An arginine stands out from a helix of our target, a YbjN domain-containing protein from Hyphomicrobiales, with hydrophobic side chains beside it and a set of strands beyond them. The structures and outcomes I will describe came from a computational model, so they are plausible predictions that no experiment has checked.

The target: MTDLVRTVSLDDLANVLQLKGFRAQPAEWPGGREALLSAAGGVTFNIVTGNGSPGAYGDFTFFAGFRLEGLALAEICAKWNMERRFARAHGRDGMLNLEMDVLLGSGVGPDYVAAMTDVWNQLLNELLITLRAEAAKTGAGA

The starting minibinder: MSEAEKLLEEIEEEAEEVSEENFSKSNEVIGVLIYAYKVFYNKEKLDDEEIIKILKEKLEYLKKLR

Predicted structure:
Amino acid sequence: MTDLVRTVSLDDLANVLQLKGFRAQPAEWPGGREALLSAAGGVTFNIVTGNGSPGAYGDFTFFAGFRLEGLALAEICAKWNMERRFARAHGRDGMLNLEMDVLLGSGVGPDYVAAMTDVWNQLLNELLITLRAEAAKTGAGA
Amino acid sequence: MSEAEKLLEEIEEEAEEVSEENFSKSNEVIGVLIYAYKVFYNKEKLDDEEIIKILKEKLEYLKKLR
Repeated sequence: MTDLVRTVSLDDLANVLQLKGFRAQPAEWPGGREALLSAAGGVTFNIVTGNGSPGAYGDFTFFAGFRLEGLALAEICAKWNMERRFARAHGRDGMLNLEMDVLLGSGVGPDYVAAMTDVWNQLLNELLITLRAEAAKTGAGA
Repeated sequence: MSEAEKLLEEIEEEAEEVSEENFSKSNEVIGVLIYAYKVFYNKEKLDDEEIIKILKEKLEYLKKLR
């Protein structure tokens, strides 16, 4: 019988990223939350710790932000949220943010965090495709 | 190949180099690329000189990020 995983440390999360060939280094985050800075496929993102304490977090969030000019961010995010699963998009003041929460406190399999990291990476790739397509639309305002 | 097409290729190359040298800048670089694509794809609605000016400004911006 496989033991359940109910918490992760920042080091555990860094190890998951590194095993996938992604970058992993400590980062500062507002509100005193521990975080990692990572990159995969030329995209930078954070893992931001959630409920719990150092060494034992029961949830965390993947986060990526993009400064974007000349795109209708509210419309892009609304369409993303209507058509996509798992990650939510929101746009404010020229920033598009993508976020995906991961809850593990109830107990998950040992490969769950790695699998959710693969989901996140795929969604980042899909977002880039979406943004490039939006940039190619003619007649859009600045 | 047009001057705008050459500039877009230079922007793509410079963006890759900035991201490789400093991965924390990757999303800022992506924002520049997306805007460059938007300007390029709307070139029939913009003055060629203005398109070239914007692309040159973005290329110089990327070089300063290095």

That arginine is R132. The binder laid its second helix across the site, from target strand residues L37 and T44, past F66 and R132, to A135 and A136. Each step altered the parent, meaning the best design so far. Substitutions always refer to the binder, and positions lie in its second helix unless I say otherwise.

## Step 1: positions 12, 23 and 24

We begin with E12P+F23Y+S24Y. E12, in the first helix, grazed target R132; F23 lay against target R23, Q25 and L37 through A39; S24 brushed target L37 and T44. The combination was likely a setback. Y23 hydrogen-bonded to target Q25 but left S38, and Y24 added little. Proline, lacking a backbone NH, may have disturbed the first helix.

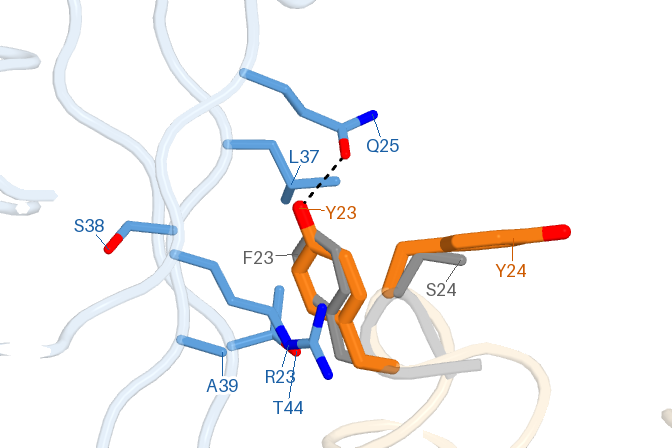
F23Y and S24Y near target R23, Q25, L37 and T44, with old side chains gray, new ones orange and target residues blue. The close-ups each come from a single predicted structure, whose polar contacts are dashed; the text goes by what most predictions agree on, which may be fewer bonds.

## Step 2: positions 37, 38 and 45

Next came Y37A+K38F+K45L. Y37 rested on target R132, K38 on G70 and A135, and K45 on G139. Judged against the parent, these conferred diminished predicted binding. F38 kept the lysine's partners, but L45 made no lasting contact, and A37 was probably too short to cover the arginine.

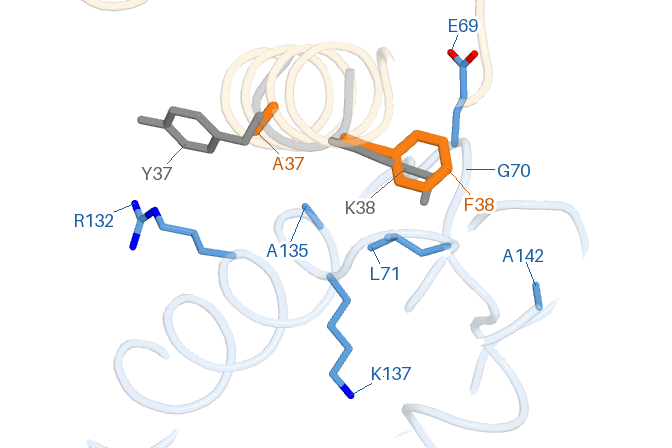
K38F and Y37A beside target G70, R132 and A135.

## Step 3: positions 34, 35 and 58

In I34E+Y35W+K58R, the isoleucine had nestled among target L68, L71, L131 and R132, while Y35 touched target E69 and third-helix K58 paired with its charge. Afterward, the modelled binder held on far more loosely than the parent. W35 and R58 kept E69. E34 formed a salt bridge with R132 but abandoned L68 and L71, so charge was probably poor compensation for hydrophobic packing.

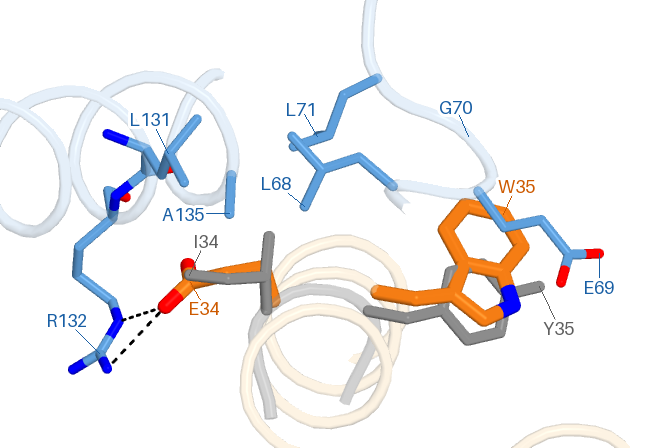
I34E and Y35W with target L68, E69, L71, L131 and R132.

## Step 4: positions 23, 35 and 45

F23I+Y35S+K45N replaced the ring on the target's strands, the tyrosine on its E69 and the lysine on its G139. With these installed, the design was predicted to be an inferior binder. S35 hydrogen-bonded to the E69 backbone, and N45 only skimmed G139. I23 lost target Q25, L37 and S38, suggesting that it could not cover that broad patch.

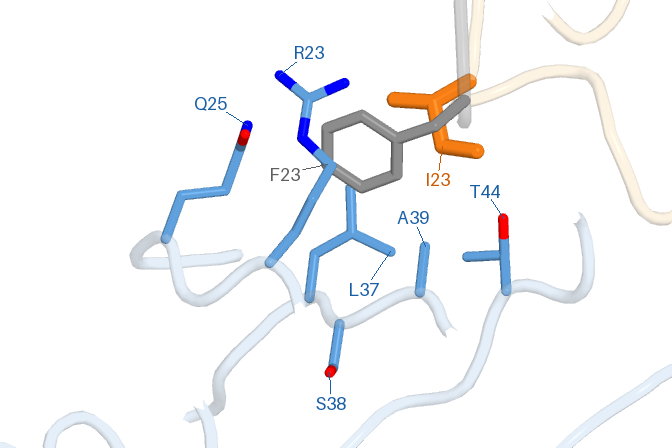
F23I against target R23, Q25, L37, S38 and A39.

## Step 5: positions 23, 38 and 41

Now consider F23W+K38V+Y41F. F23 covered the target's strand patch, K38 met its G70 and A135, and Y41 its A136. This set was likely an improvement, and it became the parent. W23 and F41 kept their predecessors' partners, V38 added target L71, and binder S26 and K43 gained hydrogen bonds to the target's backbone. A broader ring and less polar neighbors may have fitted better, though their contributions could not be separated.

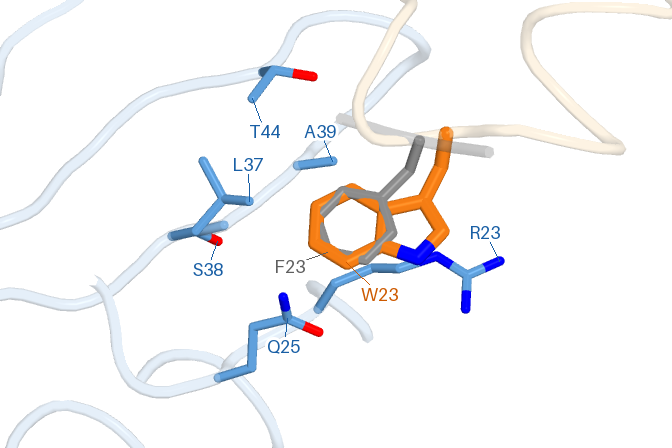
F23W against target R23, Q25, L37, A39 and T44.

## Step 6: positions 31, 34 and 43

G31E+I34M+K43M altered a glycine that skimmed target R67 and L68, the isoleucine among the target's leucines, and a lysine bonded to the backbone of target E134 and K137. Relative to the parent, predicted binding was greatly diminished. E31 reached target F66 and R67, and M34 kept its partners, but M43 let go and binder S26 lost its backbone bonds. A side chain at 31 may have crowded the helix.

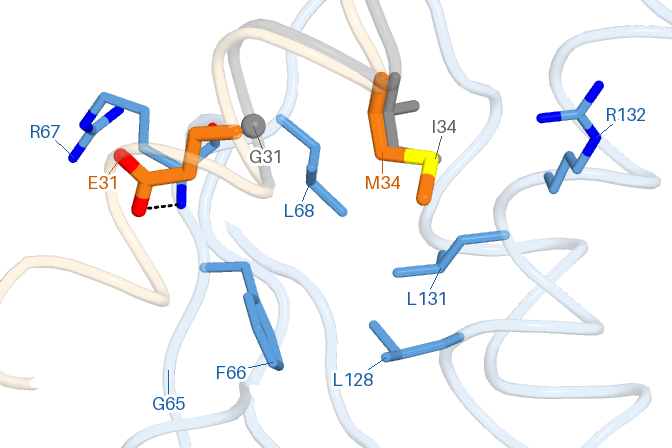
I34M and G31E near target F66, R67, L68 and L131.

## Step 7: positions 37, 41 and 44

Before Y37V+F41Y+E44K, Y37 both leaned on and hydrogen-bonded to target R132, F41 touched A136, and E44 hardly reached G70. After the change, the binder was expected to hold on much more loosely, and it had no reliable placement. Tyrosine had served at 41 before, which puts more suspicion on the short valine or the charge reversal.

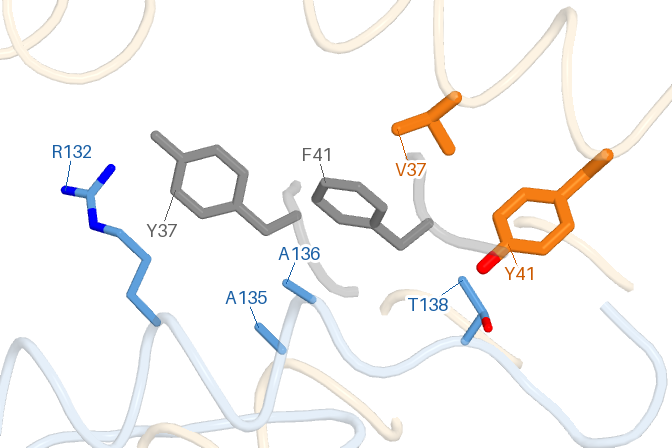
F41Y and Y37V laid onto the parent's pose, near target R132, A135 and A136.

## Step 8: positions 12, 23 and 41

E12H+W23F+F41Y changed a glutamate then without a stable partner and restored the original rings over the target's strands and A136. With these in place, the model predicted an inferior binder. H12 found no partner, and both rings kept their contacts, but binder S26 and Y37 lost hydrogen bonds. This hinted that W23, F41 or both had helped seat the helix.

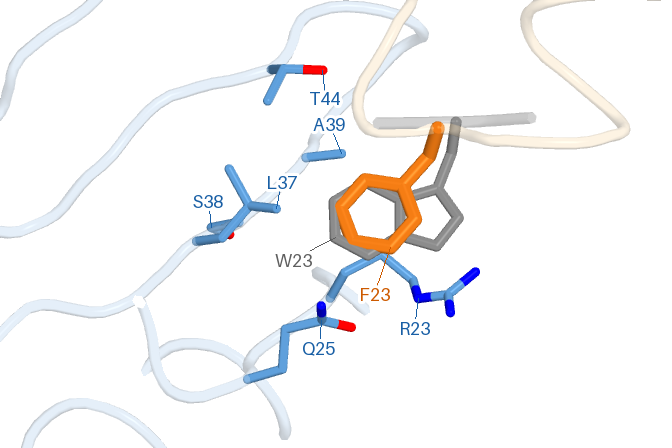
W23F over target R23, Q25, L37 and A39.

## Step 9: positions 23, 34 and 41

W23Q+I34D+F41D put polar groups where hydrophobic ones had met the target's strands, leucines and A136. This was likely a severe setback, and no trustworthy pose emerged. Polar groups are costly to bury, and these substitutions probably undermined both ends and the middle of the interface.

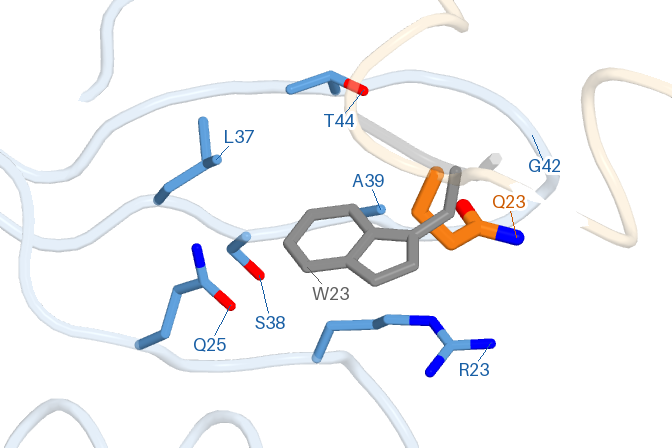
W23Q laid onto the parent's pose, beside target R23, L37 and T44.

## Step 10: positions 24, 37 and 51

In S24P+Y37M+I51V, the serine had grazed target L37 and T44, the tyrosine had engaged R132, and third-helix I51 had no steady partner. Compared with the parent, the trio conferred improved predicted binding, and it was carried forward. P24 settled on target L37, and M37 spanned R132 and A135; V51 stayed clear. Binder E12 gained a salt bridge to R132 and binder N42 a hydrogen bond to target T138, although some backbone bonds disappeared. Proline is often comfortable near a helix's start, and flexible methionine may have suited the arginine's stalk.

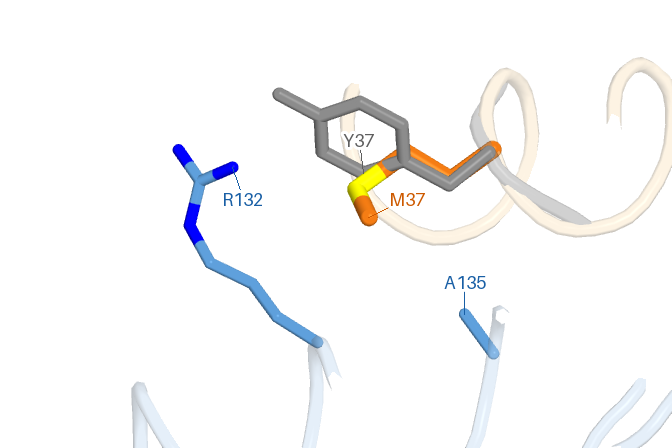
Y37M beside target R132 and A135.

## Step 11: positions 31, 33 and 41

G31L+L33I+F41M involved the glycine near target R67 and L68, a leucine just reaching R132, and the ring on A136. The resulting binder was predicted to grip far more loosely. L31 pressed on target F66, R67 and L68, the pose shifted, and binder I30 lost F66 and L128. Neither I33 nor M41 held contact. Again, bulk at 31 may have pried the helix away.

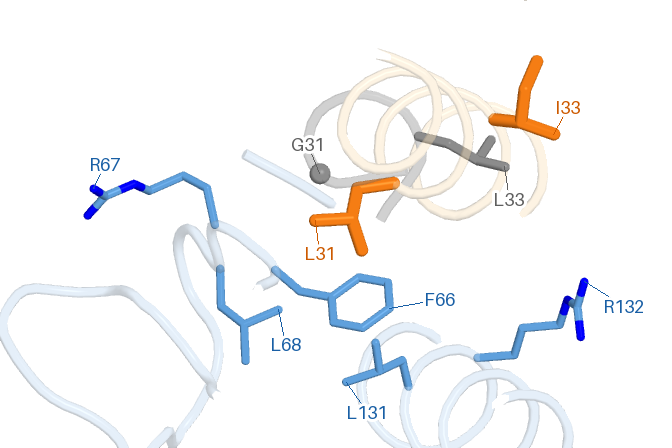
G31L and L33I with target F66, R67, L68 and R132.

## Step 12: positions 23, 34 and 51

For W23F+I34L+V51T, recall that W23 covered the target's strands, I34 reached its L68, L71, L131 and R132, and V51 had no partner. With these installed, the expected result was a poorer binder. T51 stayed clear, F23 lost target S38, and L34 lost L68 and L71. Even an isomer of isoleucine seemed to fit differently.

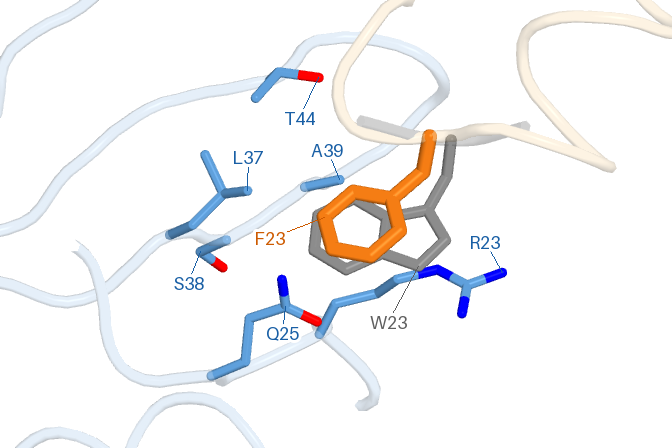
W23F near target R23, L37, S38 and T44.

## Step 13: positions 12, 34 and 35

E12L+I34M+Y35L targeted the salt bridge to target R132, the isoleucine in the leucine cluster, and the tyrosine on target E69. It was likely a large setback. L35 kept E69, but L12 lost the arginine, M34 lost L71, and binder M37 and F41 slipped off R132 and A136. Packing around the arginine appeared to have loosened.

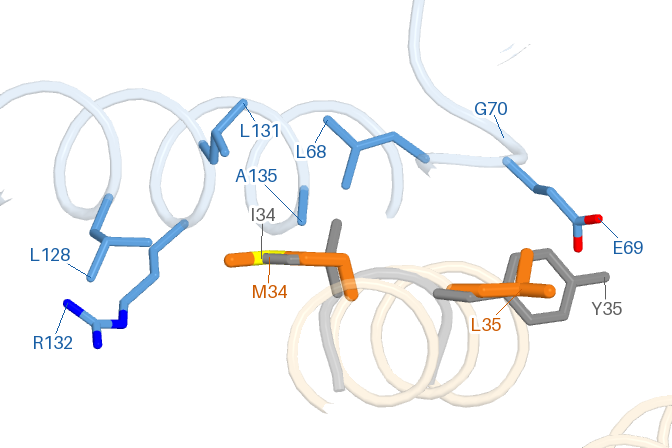
I34M and Y35L among target L68, E69, L131 and R132.

## Step 14: positions 23, 24 and 37

W23F+P24G+M37L replaced the tryptophan on the target's strands, the proline on its L37 and the methionine across its R132 and A135. Set against the parent, computed binding was diminished. F23 kept most of the packing, but G24 left target L37 and L37 of the binder missed A135. Glycine's flexibility may have added to the cost.

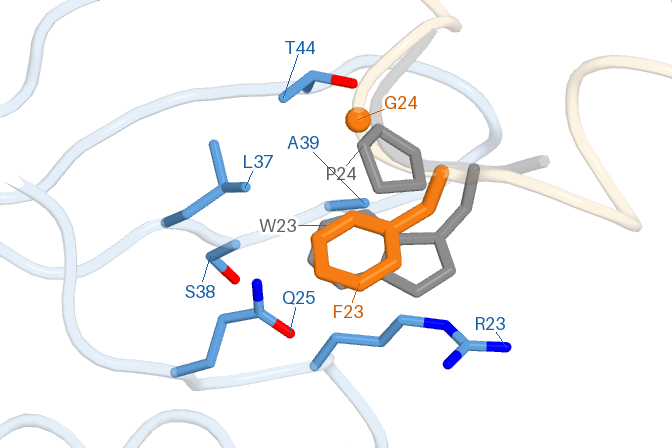
W23F and P24G beside target R23, L37 and T44.

## Step 15: positions 12, 26 and 38

Ahead of E12D+S26H+V38I, E12 paired with target R132, S26 lightly touched target G42 through T44, and V38 met G70 and A135. Afterward, the predicted hold was much looser. H26 packed against target G42 and V43, and I38 added L71, yet the salt bridge and binder N42's bond to T138 vanished. Aspartate was perhaps too short, though the contacts hardly explained so large a drop.

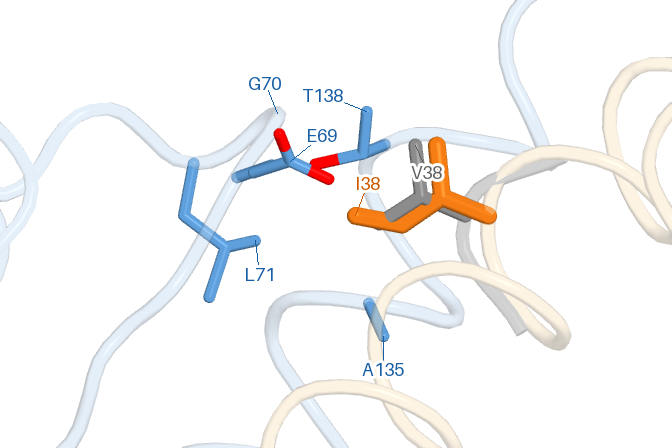
V38I with target G70, L71 and A135.

## Step 16: positions 23, 37 and 38

W23V+M37D+V38A shrank the residues covering the target's strands, its R132, and its G70 and A135. With these installed, the design was predicted to be far inferior, and its position was uncertain. Aspartate's charge apparently could not make up for so much lost hydrophobic surface.

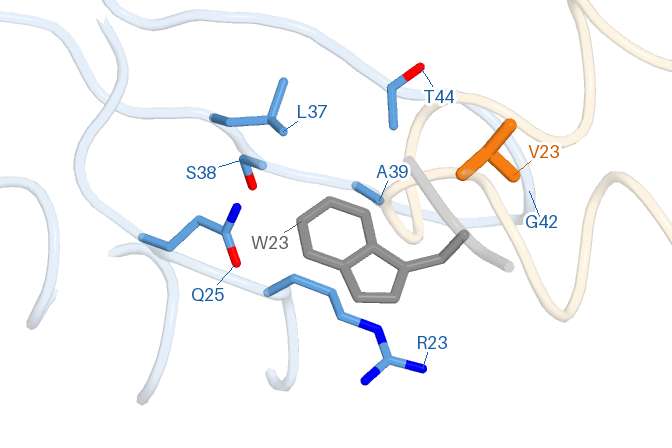
W23V laid onto the parent's pose, over target R23, L37 and A39.

## Step 17: positions 24, 27 and 35

P24W+N27H+Y35R changed the proline on target L37, the tyrosine on E69, and an asparagine that hydrogen-bonded to the backbone of target T44 and G65. This was likely a major setback, with no dependable pose. Histidine may have failed to reproduce the asparagine's bonding geometry, or tryptophan may have been too bulky.

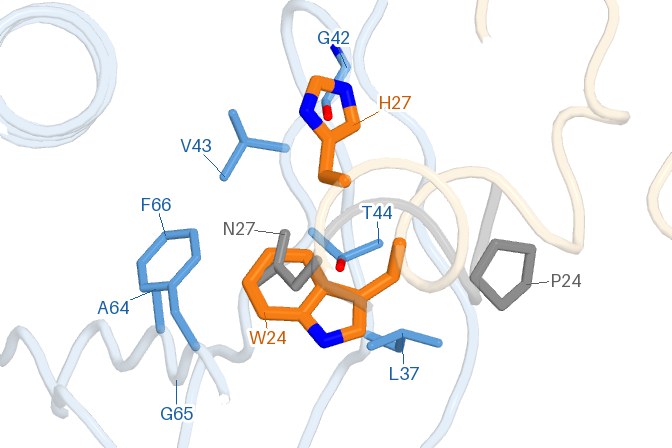
N27H and P24W laid onto the parent's pose, near target L37, T44, G65 and F66.

## Step 18: positions 26, 34 and 37

In S26A+I34L+M37I, the serine had skirted target G42 through T44, the isoleucine had filled the leucine cluster, and the methionine had spanned R132 and A135. Judged against the parent, predicted binding fell sharply, and the binder could not be placed with confidence. Altered branching at both 34 and 37 may have spoiled the fit around the arginine.

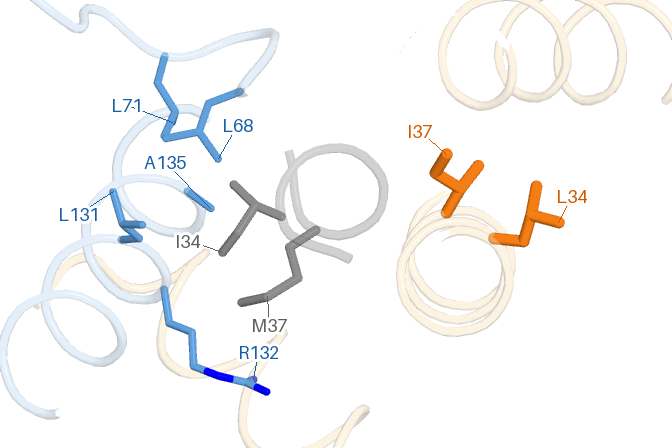
I34L and M37I laid onto the parent's pose, among target L68, L71, L131 and R132.

## What the predictions favor

The best design came from step 10 and carried F23W+S24P+Y37M+K38V+Y41F+I51V. Its modelled interface was confident, and its predicted binding was far better than the start's.

Its sequence: MSEAEKLLEEIEEEAEEVSEENWPKSNEVIGVLIYAMVVFFNKEKLDDEEVIKILKEKLEYLKKLR

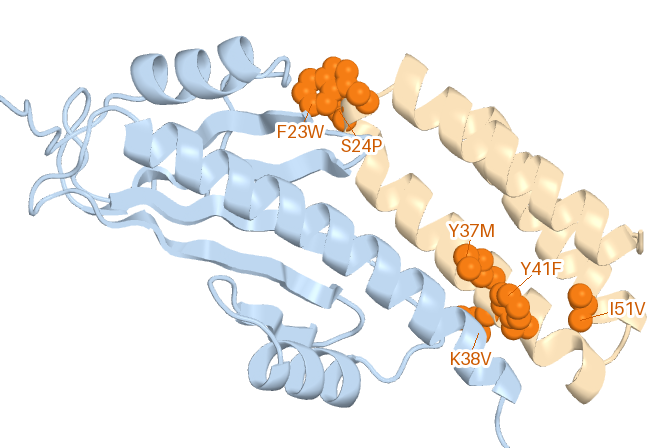
The final complex, with the target pale blue, the binder pale orange and side chains that differ from the start as orange spheres.

Because substitutions always came in groups, each preference is an inference. At the target's strands, the predictions favored a broad aromatic ring at binder position 23, best of all tryptophan, with proline at 24 and asparagine at 27 to bond with the target's backbone. In the middle, they favored keeping binder I30 on target F66 and L128, glycine at 31, isoleucine at 34 among the leucines, and Y35 on target E69.

Around target R132, they favored methionine at 37 along the side chain and glutamate at 12 to meet the charge. Beyond it, compact V38 and aromatic F41 of the binder covered target A135 and A136. They argued against charge or even different branching at 34, bulk at 31, and short side chains at 23 or 37.